A phenylalanine closed the target's chain, an aromatic ring at the tip of a loop-like tail, beside helices rich in acidic side chains. The target was a four-helix bundle copper-binding protein, and the binder was a nanobody. Every structure and outcome here was computed, with changes in binding judged from predicted complexes and never measured at the bench.

The target sequence: MTTRPTAKENAKRFASVIQALQACEAACTHCATEFGKNGHAEAMARCIGVCTDCAEYCALTRKFLERNSEFAELLLEDCAEICSQCAEECDHHGQGHCSACATACRACLDACLKVAGVEAITAEPTVF

The starting nanobody: QVQLQESGGGSVQPGGSLTLSCAASGYTFRTLWIGWFRQAPGKENEGVAAINKSDGSTTYADSVKGRFTISRDNAKDTVYLRMNSLKPEDTAIYYCASLFAIGPNYFYLLYWGQGTQVTVSS

Numbering ran sequentially along each chain, with no antibody scheme. The starting design, which could not be placed on the target with confidence, served as the first parent sequence.

Round one changed F to V at position 100, in the binder's CDR3. Without a reliable complex, the phenylalanine had no contacts to assign. The change was predicted to be helpful, and it was kept. The valine rested against the target's L113, suggesting that a compact hydrophobic group fitted this helix surface better than a large ring.

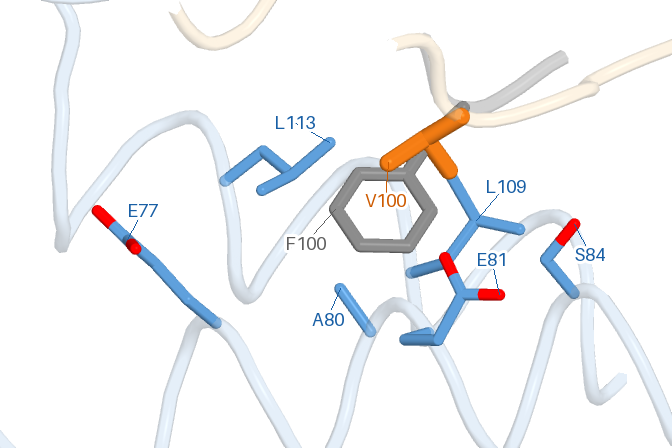
F to V at position 100 near target L113, with the old side chain gray, the new one orange and target residues blue. These views use one predicted model apiece and draw its polar contacts as dashes; only those that persist from model to model count as bonds in the text.

Round two changed Y to D at position 27, in CDR1, and N to G at 105, in CDR3. The tyrosine had no lasting contact, while the asparagine lay against target V127 and shared a backbone hydrogen bond with F128, that terminal phenylalanine. Together they were predicted to be helpful, and both entered the parent sequence. The aspartate found no steady partner, the glycine preserved the backbone bond, and binder W33 reached target E88. Glycine's flexibility may have eased the loop, though either change could have been responsible.

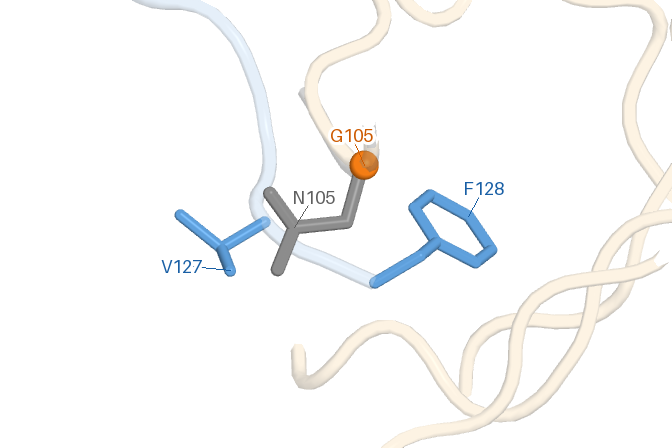
N to G at position 105, with target V127 and F128.

Round three tried L to A at position 32, in CDR1, and L to D at 110, in CDR3. Binder L32 touched target Q85 and hydrogen-bonded to E81 through its backbone; binder L110 sat against target V118. The pair was predicted to be very harmful, leaving no dependable complex. Both changes removed hydrophobic surface, and one probably put a charge against a nonpolar patch.

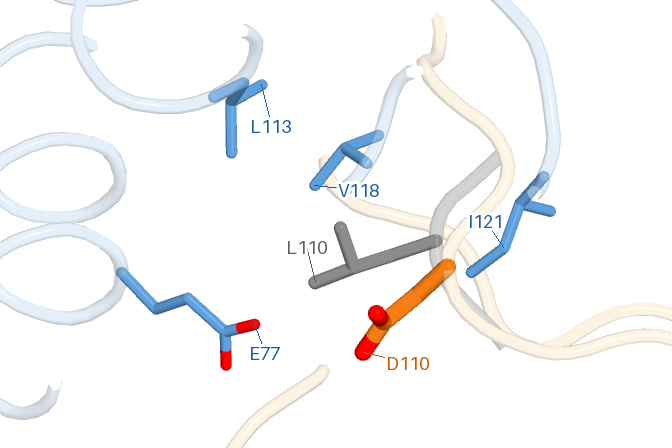
L to D at position 110, with target E77, L113, V118 and I121.

In round four came T to S at position 31, A to G at 101 and Y to R at 108. The threonine touched target E81, and the alanine's backbone bonded to S84. The tyrosine lay across the target's L109, L113, I121, E124 and P125, and hydrogen-bonded to its D110. The predicted effect was severely harmful, and the nanobody could no longer be placed reliably. Losing such a well-connected ring seemed the likeliest cause, although it was not tested alone.

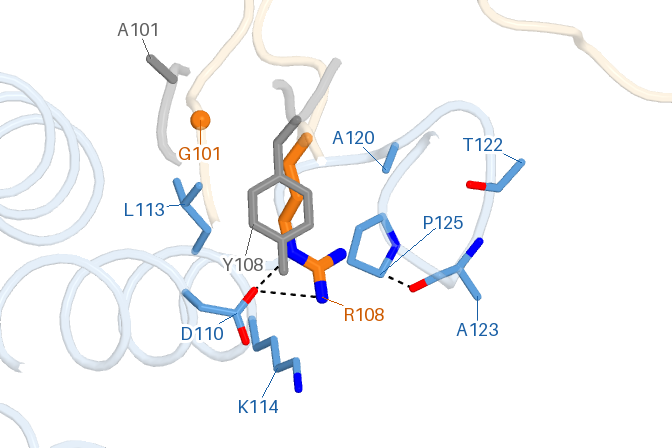
Y to R at position 108 and A to G at 101, with target residues including D110, L113 and P125.

Round five stayed within CDR3: V to Y at position 100, L to F at 109 and Y to Q at 111. These residues had met, respectively, target L113, the tail at T126 and F128, and E77 through a hydrogen bond. This set was predicted to be strongly harmful, with no trustworthy binding mode. A ring at 100 may have brought back the starting design's difficulty, but the other changes could have contributed.

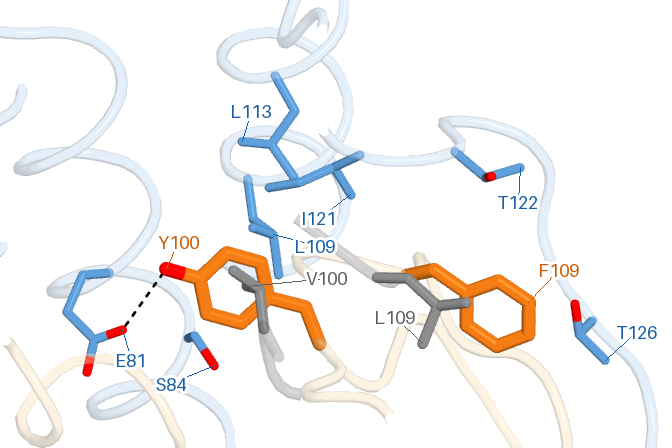
V to Y at position 100 and L to F at 109, with target residues including L113, I121 and T126.

Round six combined T to K at position 31, Y to G at 108 and L to K at 109. The old side chains touched target E81, the patch around L113, and the tail, in that order. The prediction was for a very harmful result, again without a well-defined complex. Positive charges might have seemed suited to an acidic target, but they evidently could not make up for stripping hydrophobic groups from CDR3.

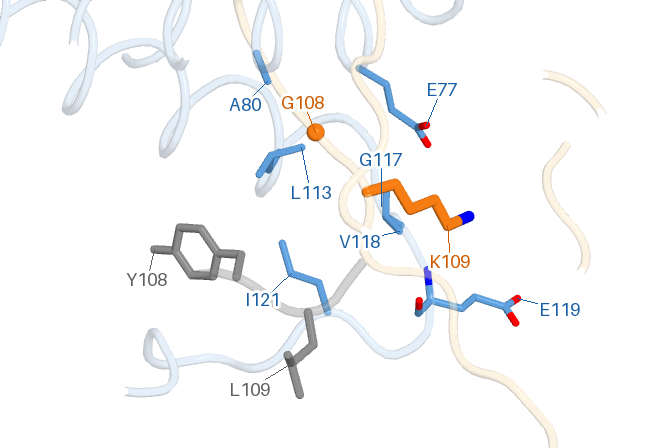
Y to G at position 108 and L to K at 109, laid onto the earlier design's pose near target L113, V118 and I121.

Round seven made a single change in CDR2, A to Y at position 50, where the alanine touched target F128. It was predicted to be harmful and was dropped. The tyrosine held no steady contact and the nanobody shifted, gaining a hydrogen bond from N52 to target E88 while its T59 and L99 lost interactions with F128. The larger ring may have crowded the end of the tail.

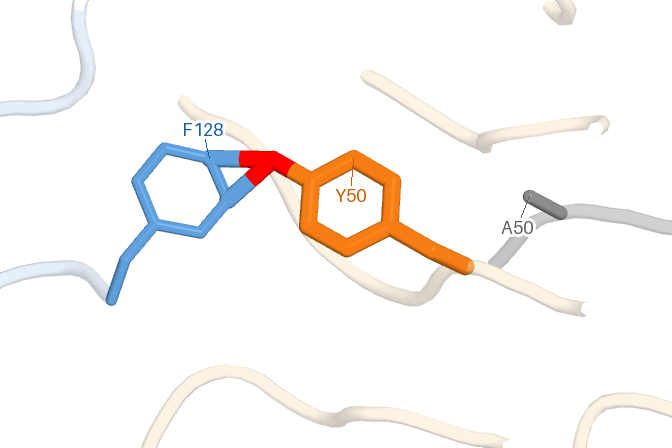
A to Y at position 50, with target F128.

Round eight changed I to A at position 102 and Y to R at 106, both in CDR3. The isoleucine nestled against target R106, L109 and P125, with a backbone bond to that arginine; the tyrosine touched V127. The two were predicted to be helpful and were carried forward. Both new residues only grazed the target, so the contacts explained little. The binder's new arginine did lie near target D110, where opposite charges may have helped.

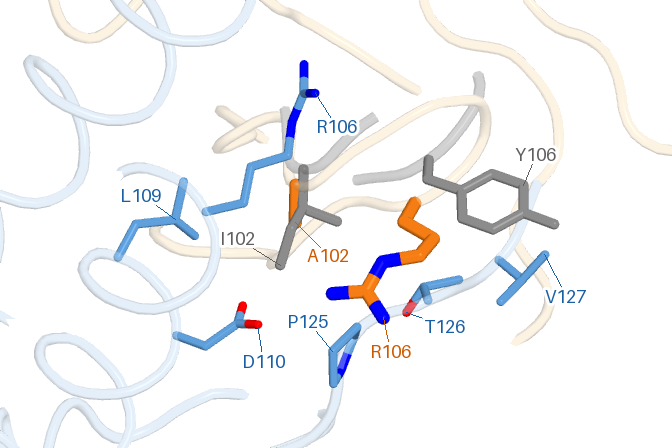
I to A at position 102 and Y to R at 106, with target residues including R106, D110 and V127.

Round nine introduced L to F at position 32, A to V at 101 and G to L at 105. The leucine touched target Q85, while the alanine and glycine made backbone bonds to S84 and F128. This combination was predicted to be harmful. The new ring met target E81 and Q85, and the valine kept the S84 bond, but the complex shifted and position 105 bonded to A123 instead. Added bulk may have strained the fit, though the contacts showed no obvious culprit.

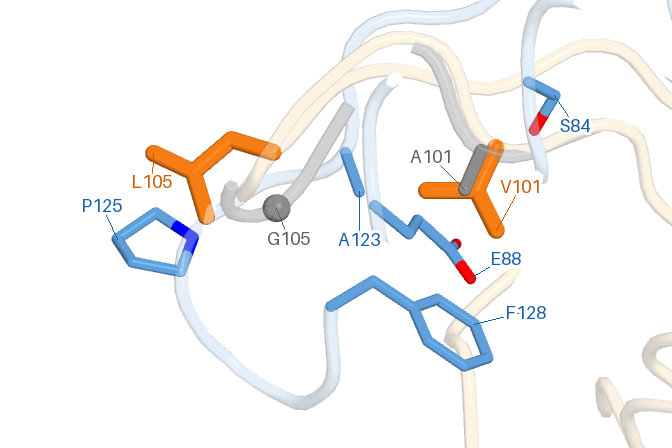
G to L at position 105 and A to V at 101, with target S84, E88, A123, P125 and F128.

Round ten paired F to N at position 29, in CDR1, with A to I at 101. The phenylalanine leaned on target E81 and bonded through its backbone to Q85; the alanine held S84. The outcome was predicted to be harmful. In a shifted complex, the asparagine had no stable partner, while the isoleucine kept S84 and reached F128. That extra reach apparently did not repay the loosening of CDR1.

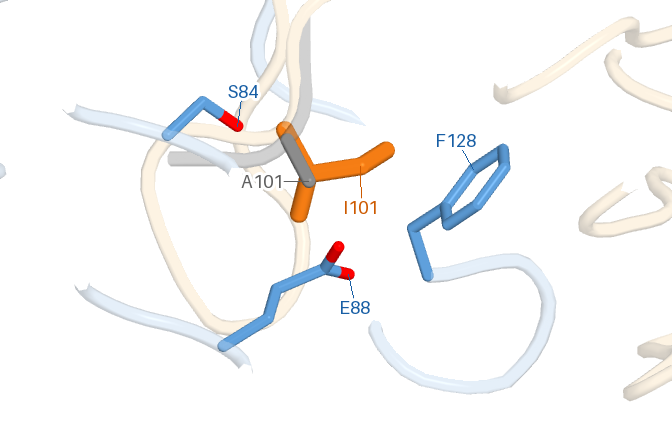
A to I at position 101, with target S84, E88 and F128.

Round eleven took F to S at position 29, V to L at 100 and A to Y at 102. The phenylalanine engaged target E81 and Q85, the valine touched L113, and the alanine just brushed R106, L109 and D110. These changes were also predicted to be harmful. The leucine spread onto target A80, E81 and S84, and the tyrosine hydrogen-bonded to target R106 and D110, but the serine lost hold. Richer CDR3 contacts were no guarantee of a better design, perhaps because CDR1 had lost its ring.

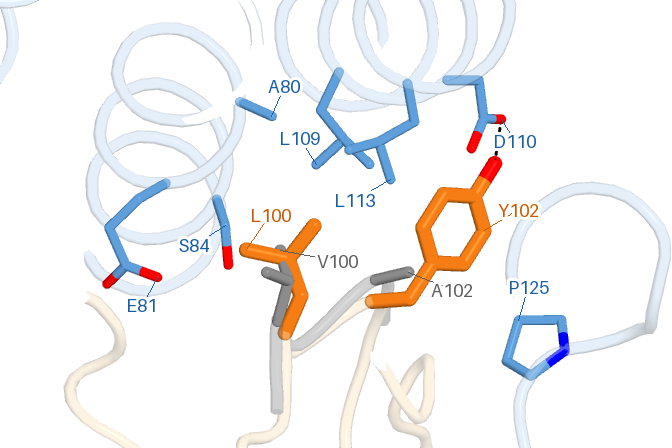
V to L at position 100 and A to Y at 102, with target residues including S84, D110 and L113.

Round twelve changed only L to K at position 109, where the binder's leucine now skimmed target A120, T122 and T126. This was predicted to be severely harmful, and no reliable complex remained. Such light contacts hardly accounted for the damage; the leucine may have supported the shape of CDR3. This change alone might also have explained round six.

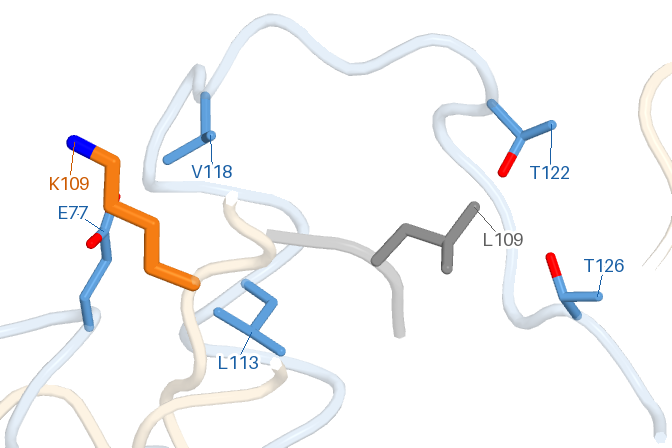
L to K at position 109, laid onto the earlier design's pose near target V118, T122 and T126.

Round thirteen brought R to L at position 30, L to R at 32 and A to Y at 50. The arginine formed a salt bridge with target D78, the leucine touched Q85, and the alanine was barely in reach of F128. The set was predicted to be helpful, and all three joined the parent sequence. In a shifted complex, binder L30 lay against target E77 and E81, while R32 formed salt bridges with E81 and E88 and a hydrogen bond with S84. The backbones of binder G105 and F107 paired with target A123 and I121. An arginine between glutamates was a plausible source of the gain, though it was never isolated. Y50, unfavorable on its own earlier, still had no steady contact.

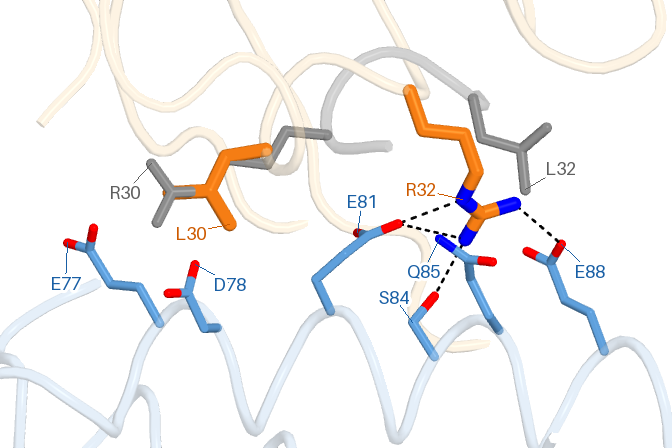
L to R at position 32 and R to L at 30, with target E77, D78, E81, S84, Q85 and E88.

Round fourteen tried F to N at position 29 and L to Y at 109. The phenylalanine now covered target D78, E81 and I82, and the leucine lightly touched V118, E119 and I121. The pair was predicted to be harmful. The asparagine's backbone bonded to target Q85 and the tyrosine met I121, but binder R32 lost its bridge to E81 and came near the like-charged target R46. A disturbed CDR1 probably cost more than the new contacts returned.

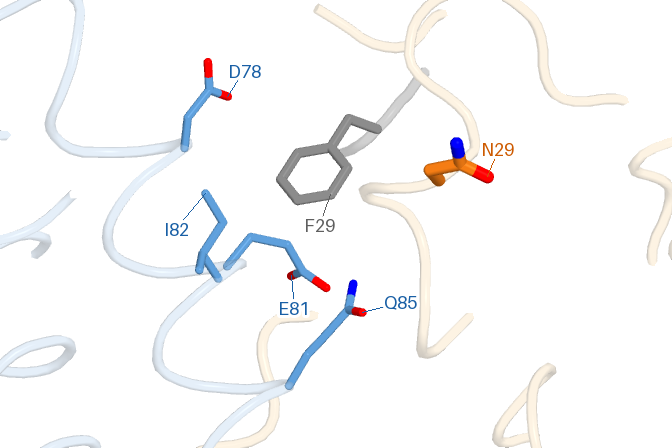
F to N at position 29, with target D78, E81, I82 and Q85.

Round fifteen used F to N at position 29 and L to Y at 109 again, adding A to I at 101, whose backbone had bonded to target S84. The three were predicted to be harmful. The complex shifted, and the isoleucine traded S84 for contact with F128. Binder R32 again left target E81 and approached R46, which suggested the same electrostatic penalty.

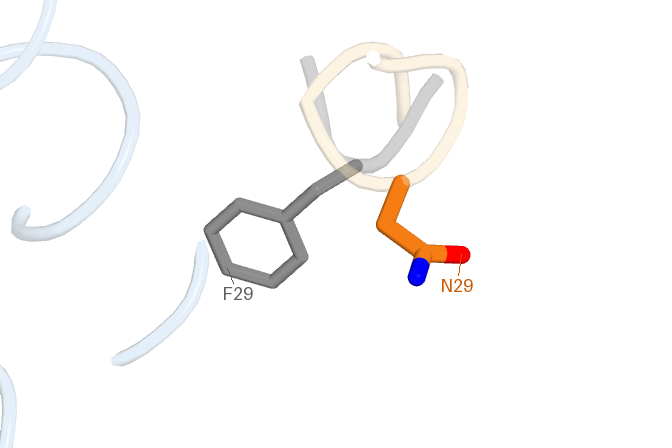
F to N at position 29, with the old binder laid onto the new pose and no target residue close enough to draw.

Round sixteen changed W to Y at position 33, G to D at 105 and Y to I at 108. The tryptophan grazed target E88, and the glycine paired with the backbone of A123. The tyrosine spanned target L109, D110, L113 and V118 through A120, hydrogen-bonding to D110. The predicted result was very harmful. Position 33 still grazed E88, but the isoleucine retained only L113, and the backbone bonds to A123 and I121 disappeared. CDR3 seemed to have lost its grip on both helix and tail.

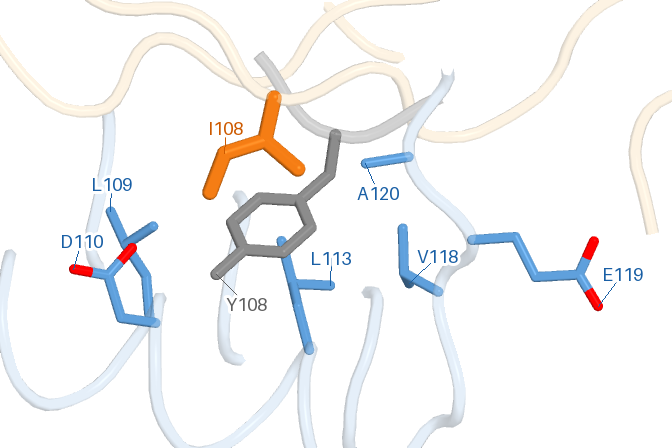
Y to I at position 108, with target L109, D110, L113, V118, E119 and A120.

Round seventeen made A to I at position 101 and L to Y at 109, replacing the residues that bonded to target S84 and skimmed V118, E119 and I121. They were predicted to be strongly harmful. The isoleucine kept S84 and reached F128, and the tyrosine met I121, but the nanobody shifted, pulling its F29 off target D78 and E81 and bringing R32 near R46. Bulk in CDR3 may have levered CDR1 away. The contacts left unclear why the same pair did less damage alongside asparagine at 29.

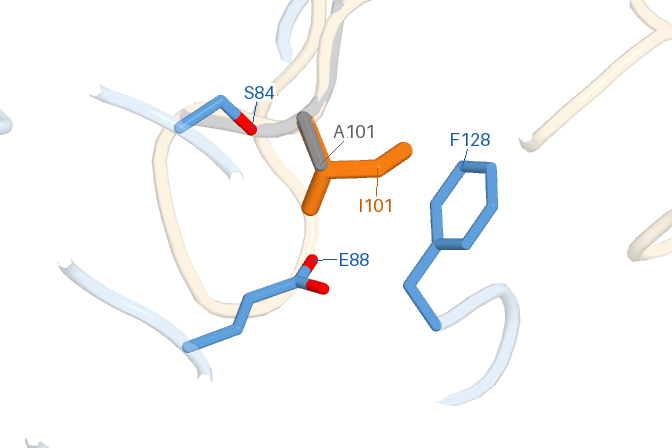
A to I at position 101, with target S84, E88 and F128.

The best design was therefore the parent sequence from round thirteen. It was predicted to be far better than the start, with a confidently modelled interface.

Its sequence: QVQLQESGGGSVQPGGSLTLSCAASGDTFLTRWIGWFRQAPGKENEGVAYINKSDGSTTYADSVKGRFTISRDNAKDTVYLRMNSLKPEDTAIYYCASLVAAGPGRFYLLYWGQGTQVTVSS

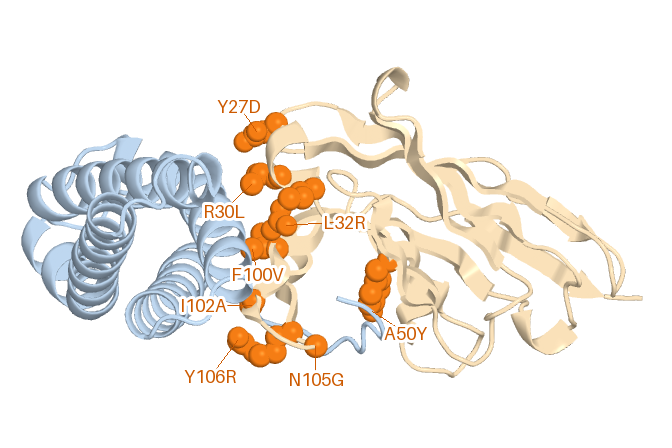
The whole final complex, with the target pale blue, the binder pale orange and side chains that differ from the start as orange spheres.

Against this target, the predictions favored a binder that held the helices and the tail together. On the acidic helix, that meant arginine at binder position 32 between target E81 and E88, with hydrophobic F29 and L30 alongside and Y111 bonded to target E77. Around target L113 and V118, it meant a compact valine at binder position 100, leucine at 110 and tyrosine at 108. That tyrosine's hydroxyl could reach target D110, which also formed a salt bridge with the binder's R106. Small residues at binder positions 101 and 105, together with F107, supplied backbone bonds to target S84, A123 and I121.

The clearest things to avoid were phenylalanine at binder position 100 and lysine at 109, each judged through a single change. On evidence from combined changes, the predictions also disfavored replacing the binder's Y108 or F29, enlarging A101, or charging L110. Positive charge was favored where it met an acidic side chain of the target and left the binder's hydrophobic CDR3 contacts intact.